A phenylalanine on a strand of the target, the DUF3828 domain-containing protein from Acinetobacter gerneri, lies at the heart of this binding site. Around it are neighboring strands, a short loop that offers backbone hydrogen bonds, and a loop rich in aspartates. An 85-residue minibinder meets this surface with two helices.

Target sequence: MKKIFLGFAVVISSLSSHAAPNTCFKSSQDLVKTLYKNYPLNIDAKDISSQKPAILTQYFSKKLVDLLIKDQKCAAKIQGECNLGFNILSNAQDEPEDSQIKILQASPKVVTVKINFQPSAQFIDFVMQQQQECYLIDDIKYDDHDSLRKILSQK

Starting binder sequence: SEAEATDEFFALREIRKRLNRDLREMYRVIGRGDPDLQNIKELLDQVRNLIADNDFASAEALLEEIAALVDAKRAENGIPPSPYR

Here is the predicted structure of the unmutated complex.
């Protein structure tokens, strides 16, 4: 007695969950490249820090996602800014006009990015976490102030 | 090479980070409105752009000047040398 496979769902679900991790970056460099591709630094782009949990968990560790969501809830409650007042991918409070993004170094532990805004520049270090084969961002370090994790942990 | 530029890039960034930490401590003690601290901040911003342009010689020279300004400002205000630098 076996229900015919009722058309589709069983097979599709099995293939989807069985084949490979759905959102697994196998290189730290590819994670960061994809992040800036999907959330480019221009006035019309969406801010990654405002995205839903299903998007955030593709890029960030569970602990960092929890901190980002906490800040989103705080901001919504007060209808303003809580701990974040800048774009976490650029460290900019002002809109970039033309940005050029260059990965200077990528390792299993850290990816370093140089971002040129005319006439200034930013340096950003992405602290990587590897769970099995999959990379996630566990912190973002900035040269001029505390890391993202430290900022978001303030009350 | 790019590898050699990367090593000097990271070394100069580290020096700038330590001086920027010293500036933040001086903001707490002296106040953000102090014109000497504002000047030090502007010079540190210039260093960032020099590093970004791979002008490491100019960045290093300016960092030495900033370090002297920081040390002099701390001494004028009776602030001991930074324990974190």
């Amino acid at each position: 007695m076996k229900k015919i496979f009722l058309g589709f769902a069983v097979v599709i679900s099995s293939l989807s969950s069985h084949a490979a991790p759905n959102t697994c970056f196998k290189s730290s460099q590819d994670l960061v490249k994809t992040l800036y591709k999907n959330y480019p630094l221009n006035i019309d782009a969406k801010d990654i820090s405002s995205q839903k949990p299903a998007i955030l968990t593709q890029y960030f560790s569970k602990k960092l996602v929890d901190l980002l969501i906490k800040d989103q809830k705080c901001a919504a409650k007060i209808q303003g800014e809580c701990n974040l007042g800048f774009n976490i991918l650029s460290n900019a409070q002002d809109e970039p006009e033309d940005s050029q993004i260059k990965i200077l170094q990528a390792s299993p532990k850290v990816v370093t990015v140089k971002i040129n805004f005319q006439p200034s520049a930013q340096f950003i270090d992405f602290v990587m976490q590897q769970q099995q084969e999959c990379y996630l961002i566990d912190d973002i370090k900035y040269d001029d102030h505390d890391s993202l994790r430290k900022i978001l942990s303030q009350k | 090479s790019e590898a050699e530029a990367t090593d000097e890039f990271f070394a100069l960034r580290e020096i700038r980070k330590r001086l920027n930490r010293d500036l933040r401590e001086m903001y707490r003690v002296i106040g953000r409105g102090d014109p000497d601290l504002q000047n030090i901040k502007e010079l540190l911003d210039q260093v960032r752009n020099l590093i970004a342009d791979n002008d490491f010689a100019s960045a290093e020279a300016l960092l030495e000047e900033i370090a002297a300004l920081v040390d002099a400002k701390r001494a004028e205000n009776g602030i001991p040398p930074s324990p974190y630098r």

That phenylalanine is the target's F123, and the binder's F9, R13, R48, I51 and A52 all start out against it. Each variant is made from and compared with the reference, meaning the best design so far, which at first is the starting binder. All structures and outcomes here come from computation, not experiment.

The binder's A52, in helix 2, rests on the target's F123 and makes a backbone hydrogen bond to its K114. Does A52E send predicted binding up, down, or leave it flat?

Down, by a lot. The variant has no reliable bound position. A charged glutamate probably fits poorly where a small methyl group meets the aromatic ring.

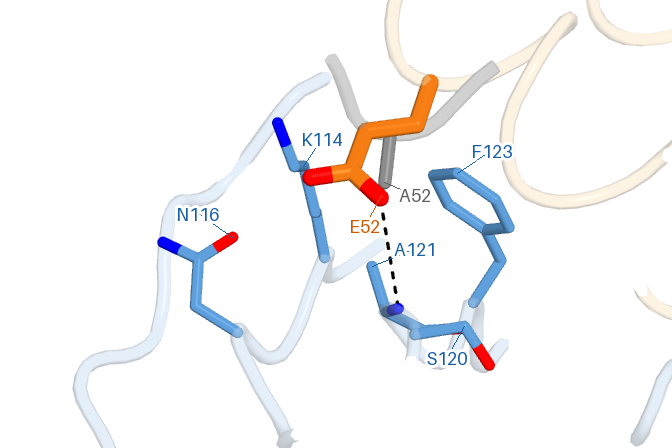
A52E beside the target's K114, N116 and F123, with the old side chain gray, the new one orange and target residues blue. The close-ups each come from a single predicted structure, whose polar contacts are dashed; only those that persist from model to model count as bonds in the text.

In helix 1, the binder's R13 lies against the target's F123 and forms salt bridges with its D125 and D143. With R13V, is the binder predicted to become less sticky?

Yes, far less sticky in the prediction, with no convincing complex. Valine lacks both arginine's reach and its charge, which likely leaves the two aspartates short of a partner.

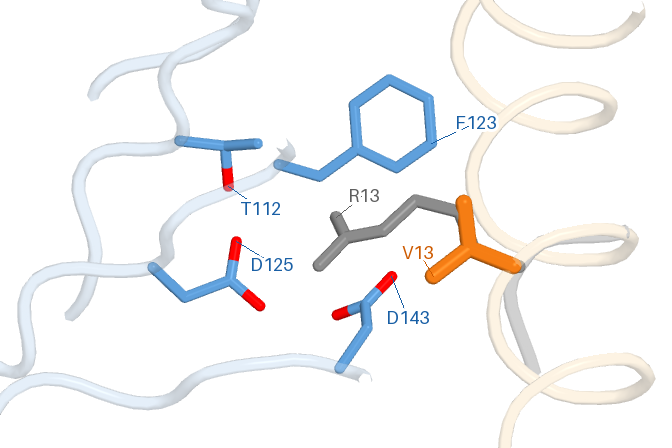
R13V, overlaid on the reference pose, with the target's F123, D125 and D143.

Would A52L, replacing the binder's alanine beside the target's K114 and F123, disrupt modelled binding?

Yes, modelled binding is badly disrupted, and the binder's placement becomes uncertain. Since hydrophobic leucine fails as glutamate does, size looks like the shared problem.

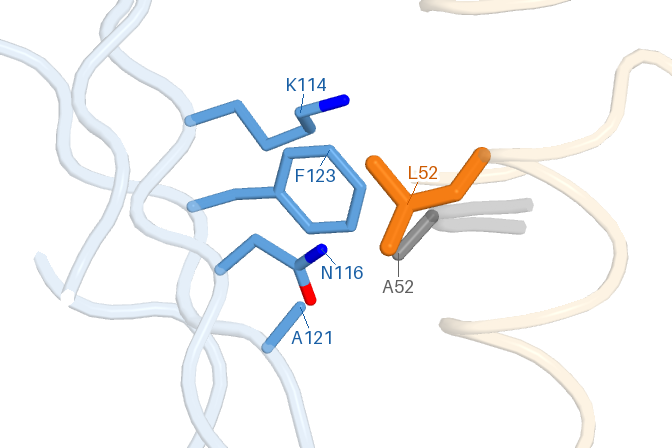
A52L with the target's K114, N116, A121 and F123.

The binder's N20, in helix 1, only grazes the target's D143 and D144. Up, down, or flat: how does N20R affect computed binding?

Sharply down. A positive charge near two aspartates sounds attractive, yet no dependable pose emerges. The asparagine's faint contacts do not explain so large a loss.

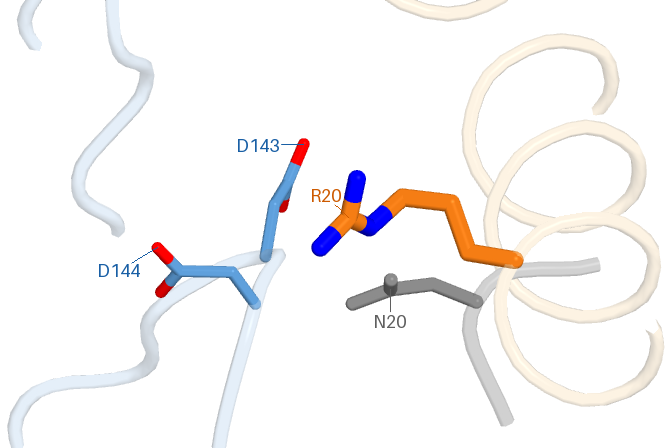
N20R near the target's D143 and D144.

In helix 2, the binder's N49 touches the target's S120 and hydrogen-bonds to the backbone of its A121. Is the N49Y variant expected to be less sticky?

Yes, it is expected to be much less sticky, and it cannot be placed with confidence. A bulky tyrosine probably cannot reproduce the compact amide's bond to this loop.

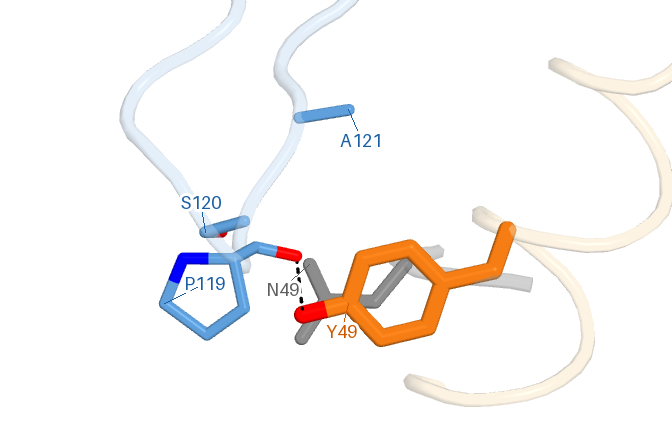
N49Y beside the target's P119, S120 and A121.

The binder's R13 and K17 both pair with the target's D125 and D143, while its N49 holds the target's short loop. Would R13L, K17A and N49E together disrupt predicted binding?

Yes, predicted binding suffers severely, leaving no trustworthy pose. Removing two positive charges and adding a negative one plausibly suits this acidic site poorly, though no single swap can be blamed.

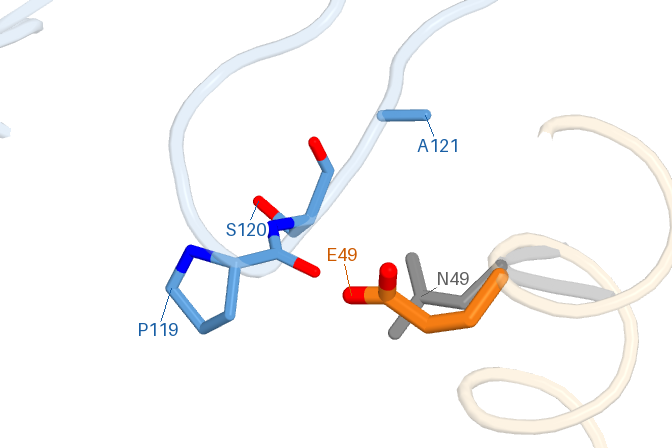
N49E, overlaid on the reference pose, with the target's P119, S120 and A121.

N20K puts lysine where the binder's asparagine brushes the target's D143 and D144. Does modelled binding rise, fall, or hold?

It falls steeply, and the complex is again ill defined. With both lysine and arginine faring badly, this position seems not to welcome a long, positive side chain.

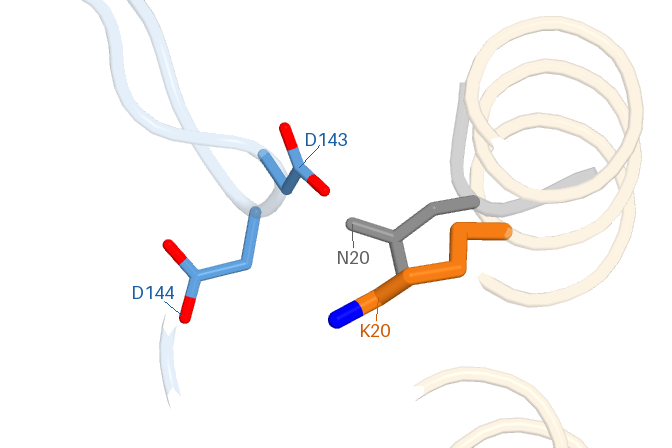
N20K near the target's D143 and D144.

A52K replaces the binder's alanine against the target's F123 and K114. Does the binder lose stickiness in the prediction?

Yes, it is predicted to lose a great deal, with no clear bound arrangement. Repulsion from the target's K114 may contribute, but acidic, hydrophobic and basic replacements all fail here, which points to a lack of room.

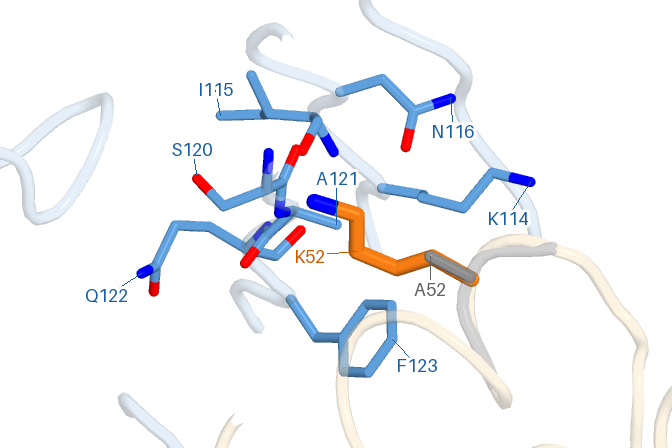
A52K, overlaid on the reference pose, with target residues including K114, N116 and F123.

The binder's T6, early in helix 1, scarcely reaches the target's Q105. Would T6L disrupt computed binding?

No, it greatly enhances computed binding, and this variant becomes the reference. L6 itself only skims the target's L104. Elsewhere, the binder's R13 and N20 settle against the target's D143 and D144 respectively, and its N49 adds a hydrogen bond to the backbone of the target's P119. The binder's K17 loses its salt bridges, and its R24 loses a hydrogen bond to the backbone of the target's D144.

Leucine favors a helix more than threonine does and suits a hydrophobic neighbor, so it may help seat helix 1. Its light contact alone does not account for the gain.

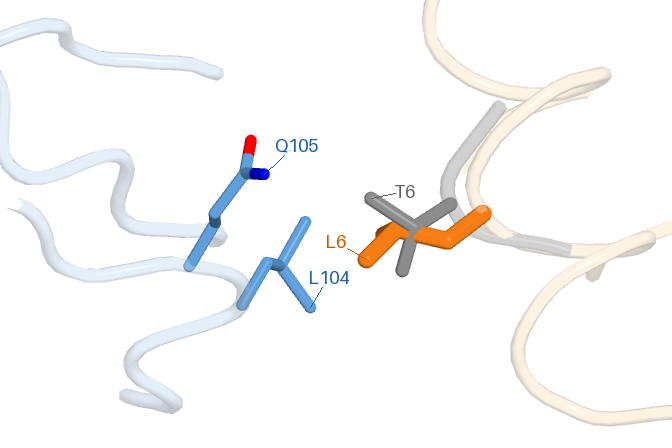
T6L with the target's L104 and Q105.

In this reference, the binder's K17, in helix 1, leans on the target's D143 without a salt bridge. Is predicted binding up, down, or flat with K17R?

Far down. R17 keeps that contact and forms salt bridges with the target's D125 and D143, but it also approaches the target's positive K141. The binder's R13 no longer nestles against D143, and its N20 loses a hydrogen bond to the backbone of the target's D144. Repulsion and disturbed neighbors may outweigh the new bridges.

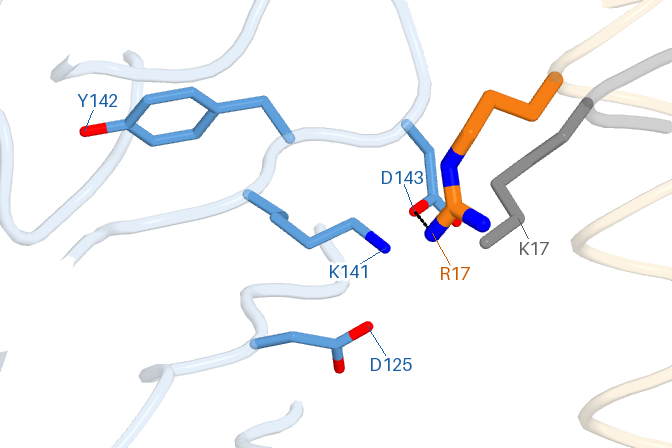
K17R among the target's D125, K141, Y142 and D143.

The binder's N49 now hydrogen-bonds to the target's backbone at P119 and A121 and touches its S120. Is N49I predicted to make the binder less sticky?

Yes, far less sticky by prediction. I49 makes only glancing contact with P119. Its hydrocarbon side chain cannot form the amide's hydrogen bonds, a likely cause of the loss.

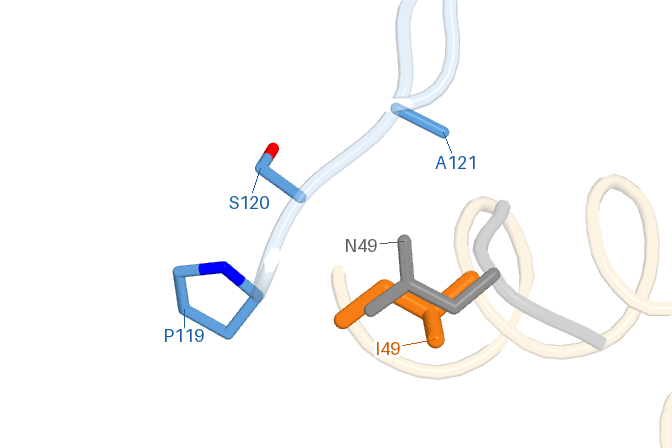
N49I beside the target's P119, S120 and A121.

Would N49L, replacing the same binder asparagine at the target's P119 to A121 loop, disrupt modelled binding?

Yes, modelled binding weakens, though less than with isoleucine. L49 stays against the target's S120, which may soften the loss, but the hydrogen bonds are gone. Packing appears to be an incomplete substitute for them.

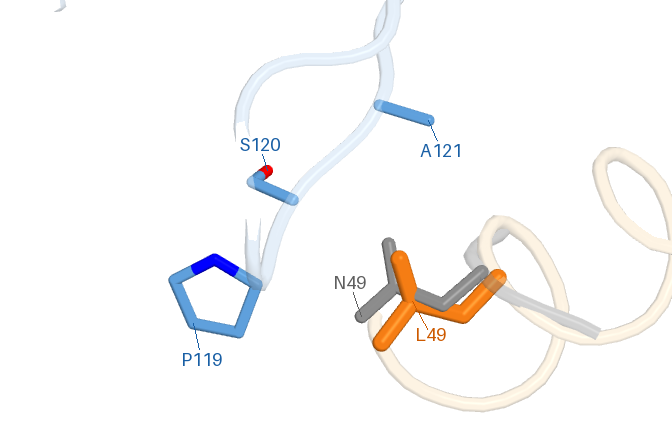
N49L beside the target's P119, S120 and A121.

Along helix 1, the binder's F9 covers the target's L104 and F123, F10 meets the target's Q105 and T112, and R13 engages the target's F123, D125 and D143. Which way, if any, do F9V, F10R and R13K together move computed binding?

Steeply down, with no credible pose. Losing both rings probably strips away much of the packing on the strands, and lysine may not reproduce arginine's bonding. The three effects cannot be separated here.

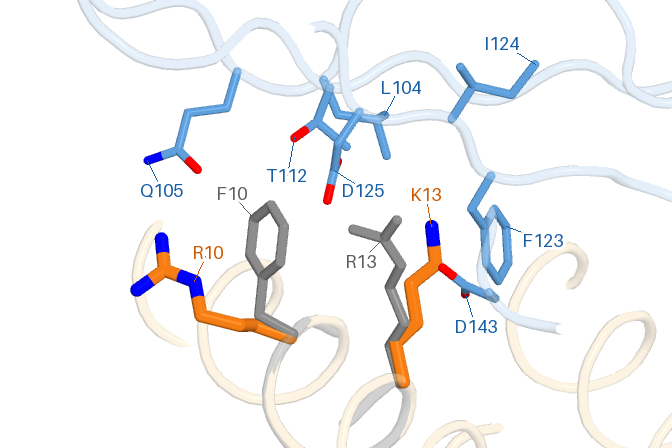
R13K and F10R, overlaid on the reference pose, with target residues including Q105, T112, F123, D125 and D143.

F9Y adds just a hydroxyl to the binder's ring that lies on the target's L104 and F123. Is the binder expected to become less sticky?

Yes, its expected stickiness drops greatly, and where it sits becomes unclear. The hydroxyl may crowd this hydrophobic spot or be buried without a hydrogen-bond partner.

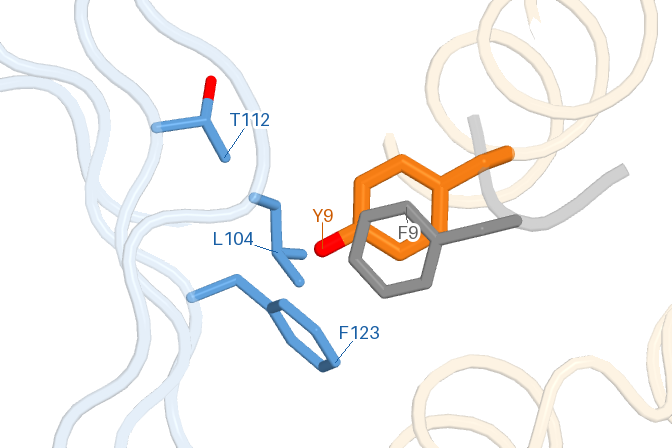
F9Y with the target's L104, T112 and F123.

The binder's R48, in helix 2, lies across the target's A121 and F123, hydrogen-bonds to the A121 backbone, and forms a salt bridge with the target's D144. Would R48A disrupt predicted binding?

No, it enhances predicted binding, and R48A joins T6L in the reference. A48 still touches A121 and F123 but gives up the polar bonds. The binder's D45 now rests on the target's S120 and its A52 on the target's K114, while its N20 loses the hydrogen bond to the D144 backbone. A smaller side chain may let helix 2 sit more snugly, so a residue with many contacts is not necessarily the best fit.

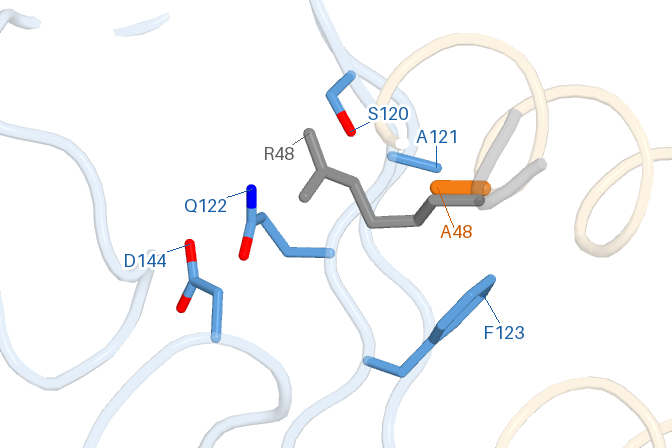
R48A with target residues including S120, A121, F123 and D144.

The binder's I51, in helix 2, contacts the target's F123, while the binder's R18 in helix 1 and N54 in a loop have no consistent target contact. Do R18A, I51L and N54E together take modelled binding up, down, or nowhere?

Up, and all three swaps pass into the reference. L51 remains on F123, and A18 and E54 still make no lasting contact. The binder's L6 now presses on the target's L104, while its A48 comes off F123. Leucine may fit the ring better, or the other swaps may help indirectly through helix stability or overall charge, but none is tested alone.

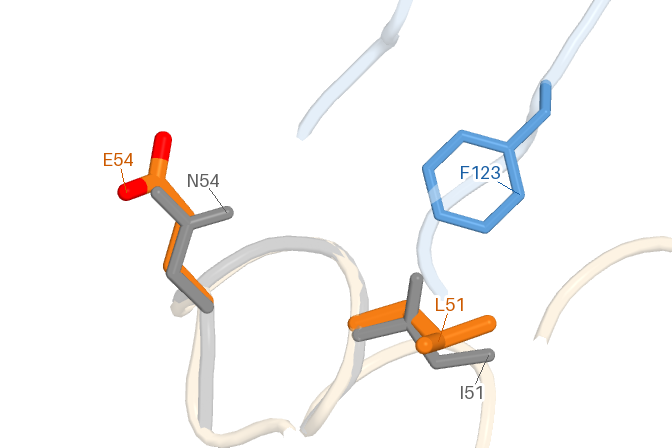
I51L and N54E, shown with the target's F123.

The binder's R16, in helix 1, forms a salt bridge with the target's D143 in this reference. Does R16A leave the binder less sticky in the prediction?

Yes, it is predicted to be far less sticky. The binder adopts a different pose, with A16 against the target's F123. This suggests that the arginine's salt bridge helps set the binder's orientation.

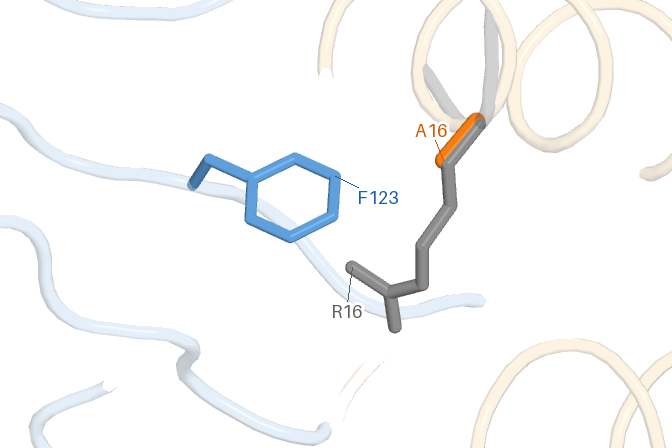
R16A with the target's F123, the reference overlaid on the variant's pose.

The binder's F10 rests on the target's Q105 and T112, its R16 pairs with the target's D143, and its A52 fits against the target's K114 and F123. Would F10N, R16I and A52V together disrupt computed binding?

Yes, computed binding is heavily disrupted. N10 hardly reaches Q105 and I16 has no stable contact, though V52 still meets K114 and F123 without the backbone hydrogen bond. The binder's L6 also loses its packing on the target's L104. A salt bridge from the binder's K17 to the target's D125 and a hydrogen bond from its R24 to the target's D144 backbone do not compensate. Lost aromatic packing, lost charge pairing and added bulk could each contribute.

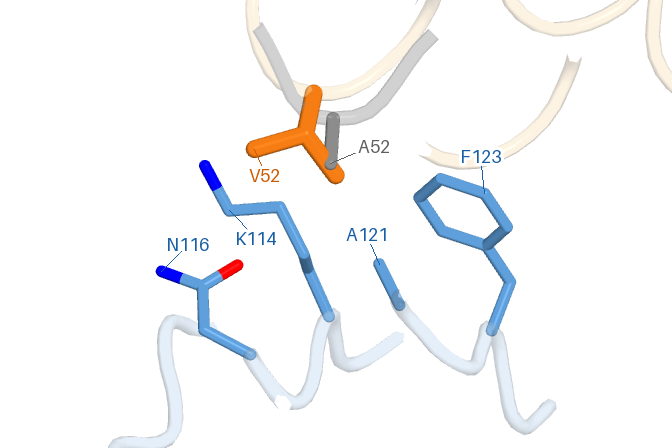
A52V with the target's K114, N116, A121 and F123.

The best design overall carries T6L, R18A, R48A, I51L and N54E. It is predicted to bind far better than the start, and its interface is modelled with confidence.

Final binder sequence: SEAEALDEFFALREIRKALNRDLREMYRVIGRGDPDLQNIKELLDQVANLLADEDFASAEALLEEIAALVDAKRAENGIPPSPYR

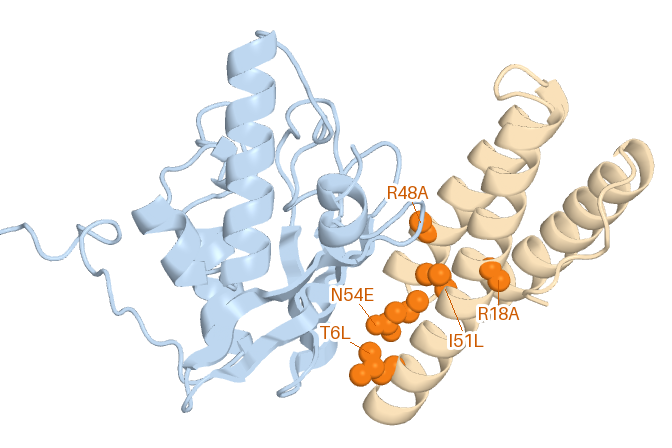
The whole final complex, with the target pale blue, the binder pale orange and side chains that differ from the start as orange spheres.

What does this target want from a binder?

The predictions favor close hydrophobic cover for the strands. The binder's F9, L51 and A52 surround the target's F123, while its L6, F9 and F10 cover the target's L104, Q105 and T112. Binder position 9 does better with phenylalanine than tyrosine, position 6 with leucine than threonine, and positions 48 and 52 with small alanine.

At the loops, the predictions favor precisely placed polar groups. The binder's N49 bonds to the target's backbone at P119 and A121, its R13 pairs with the target's D125 and D143, and its R16 also pairs with D143. In the final model, the binder's N20 and R24 extend the contact along the target's loop from D143 to D146.

They argue against anything larger than alanine at binder position 52, a hydrophobic or aromatic replacement at 49, and removing the arginines at 13 and 16. They also discourage chasing every aspartate with a basic side chain, since arginine at 17 and either lysine or arginine at 20 are all predicted to weaken binding sharply.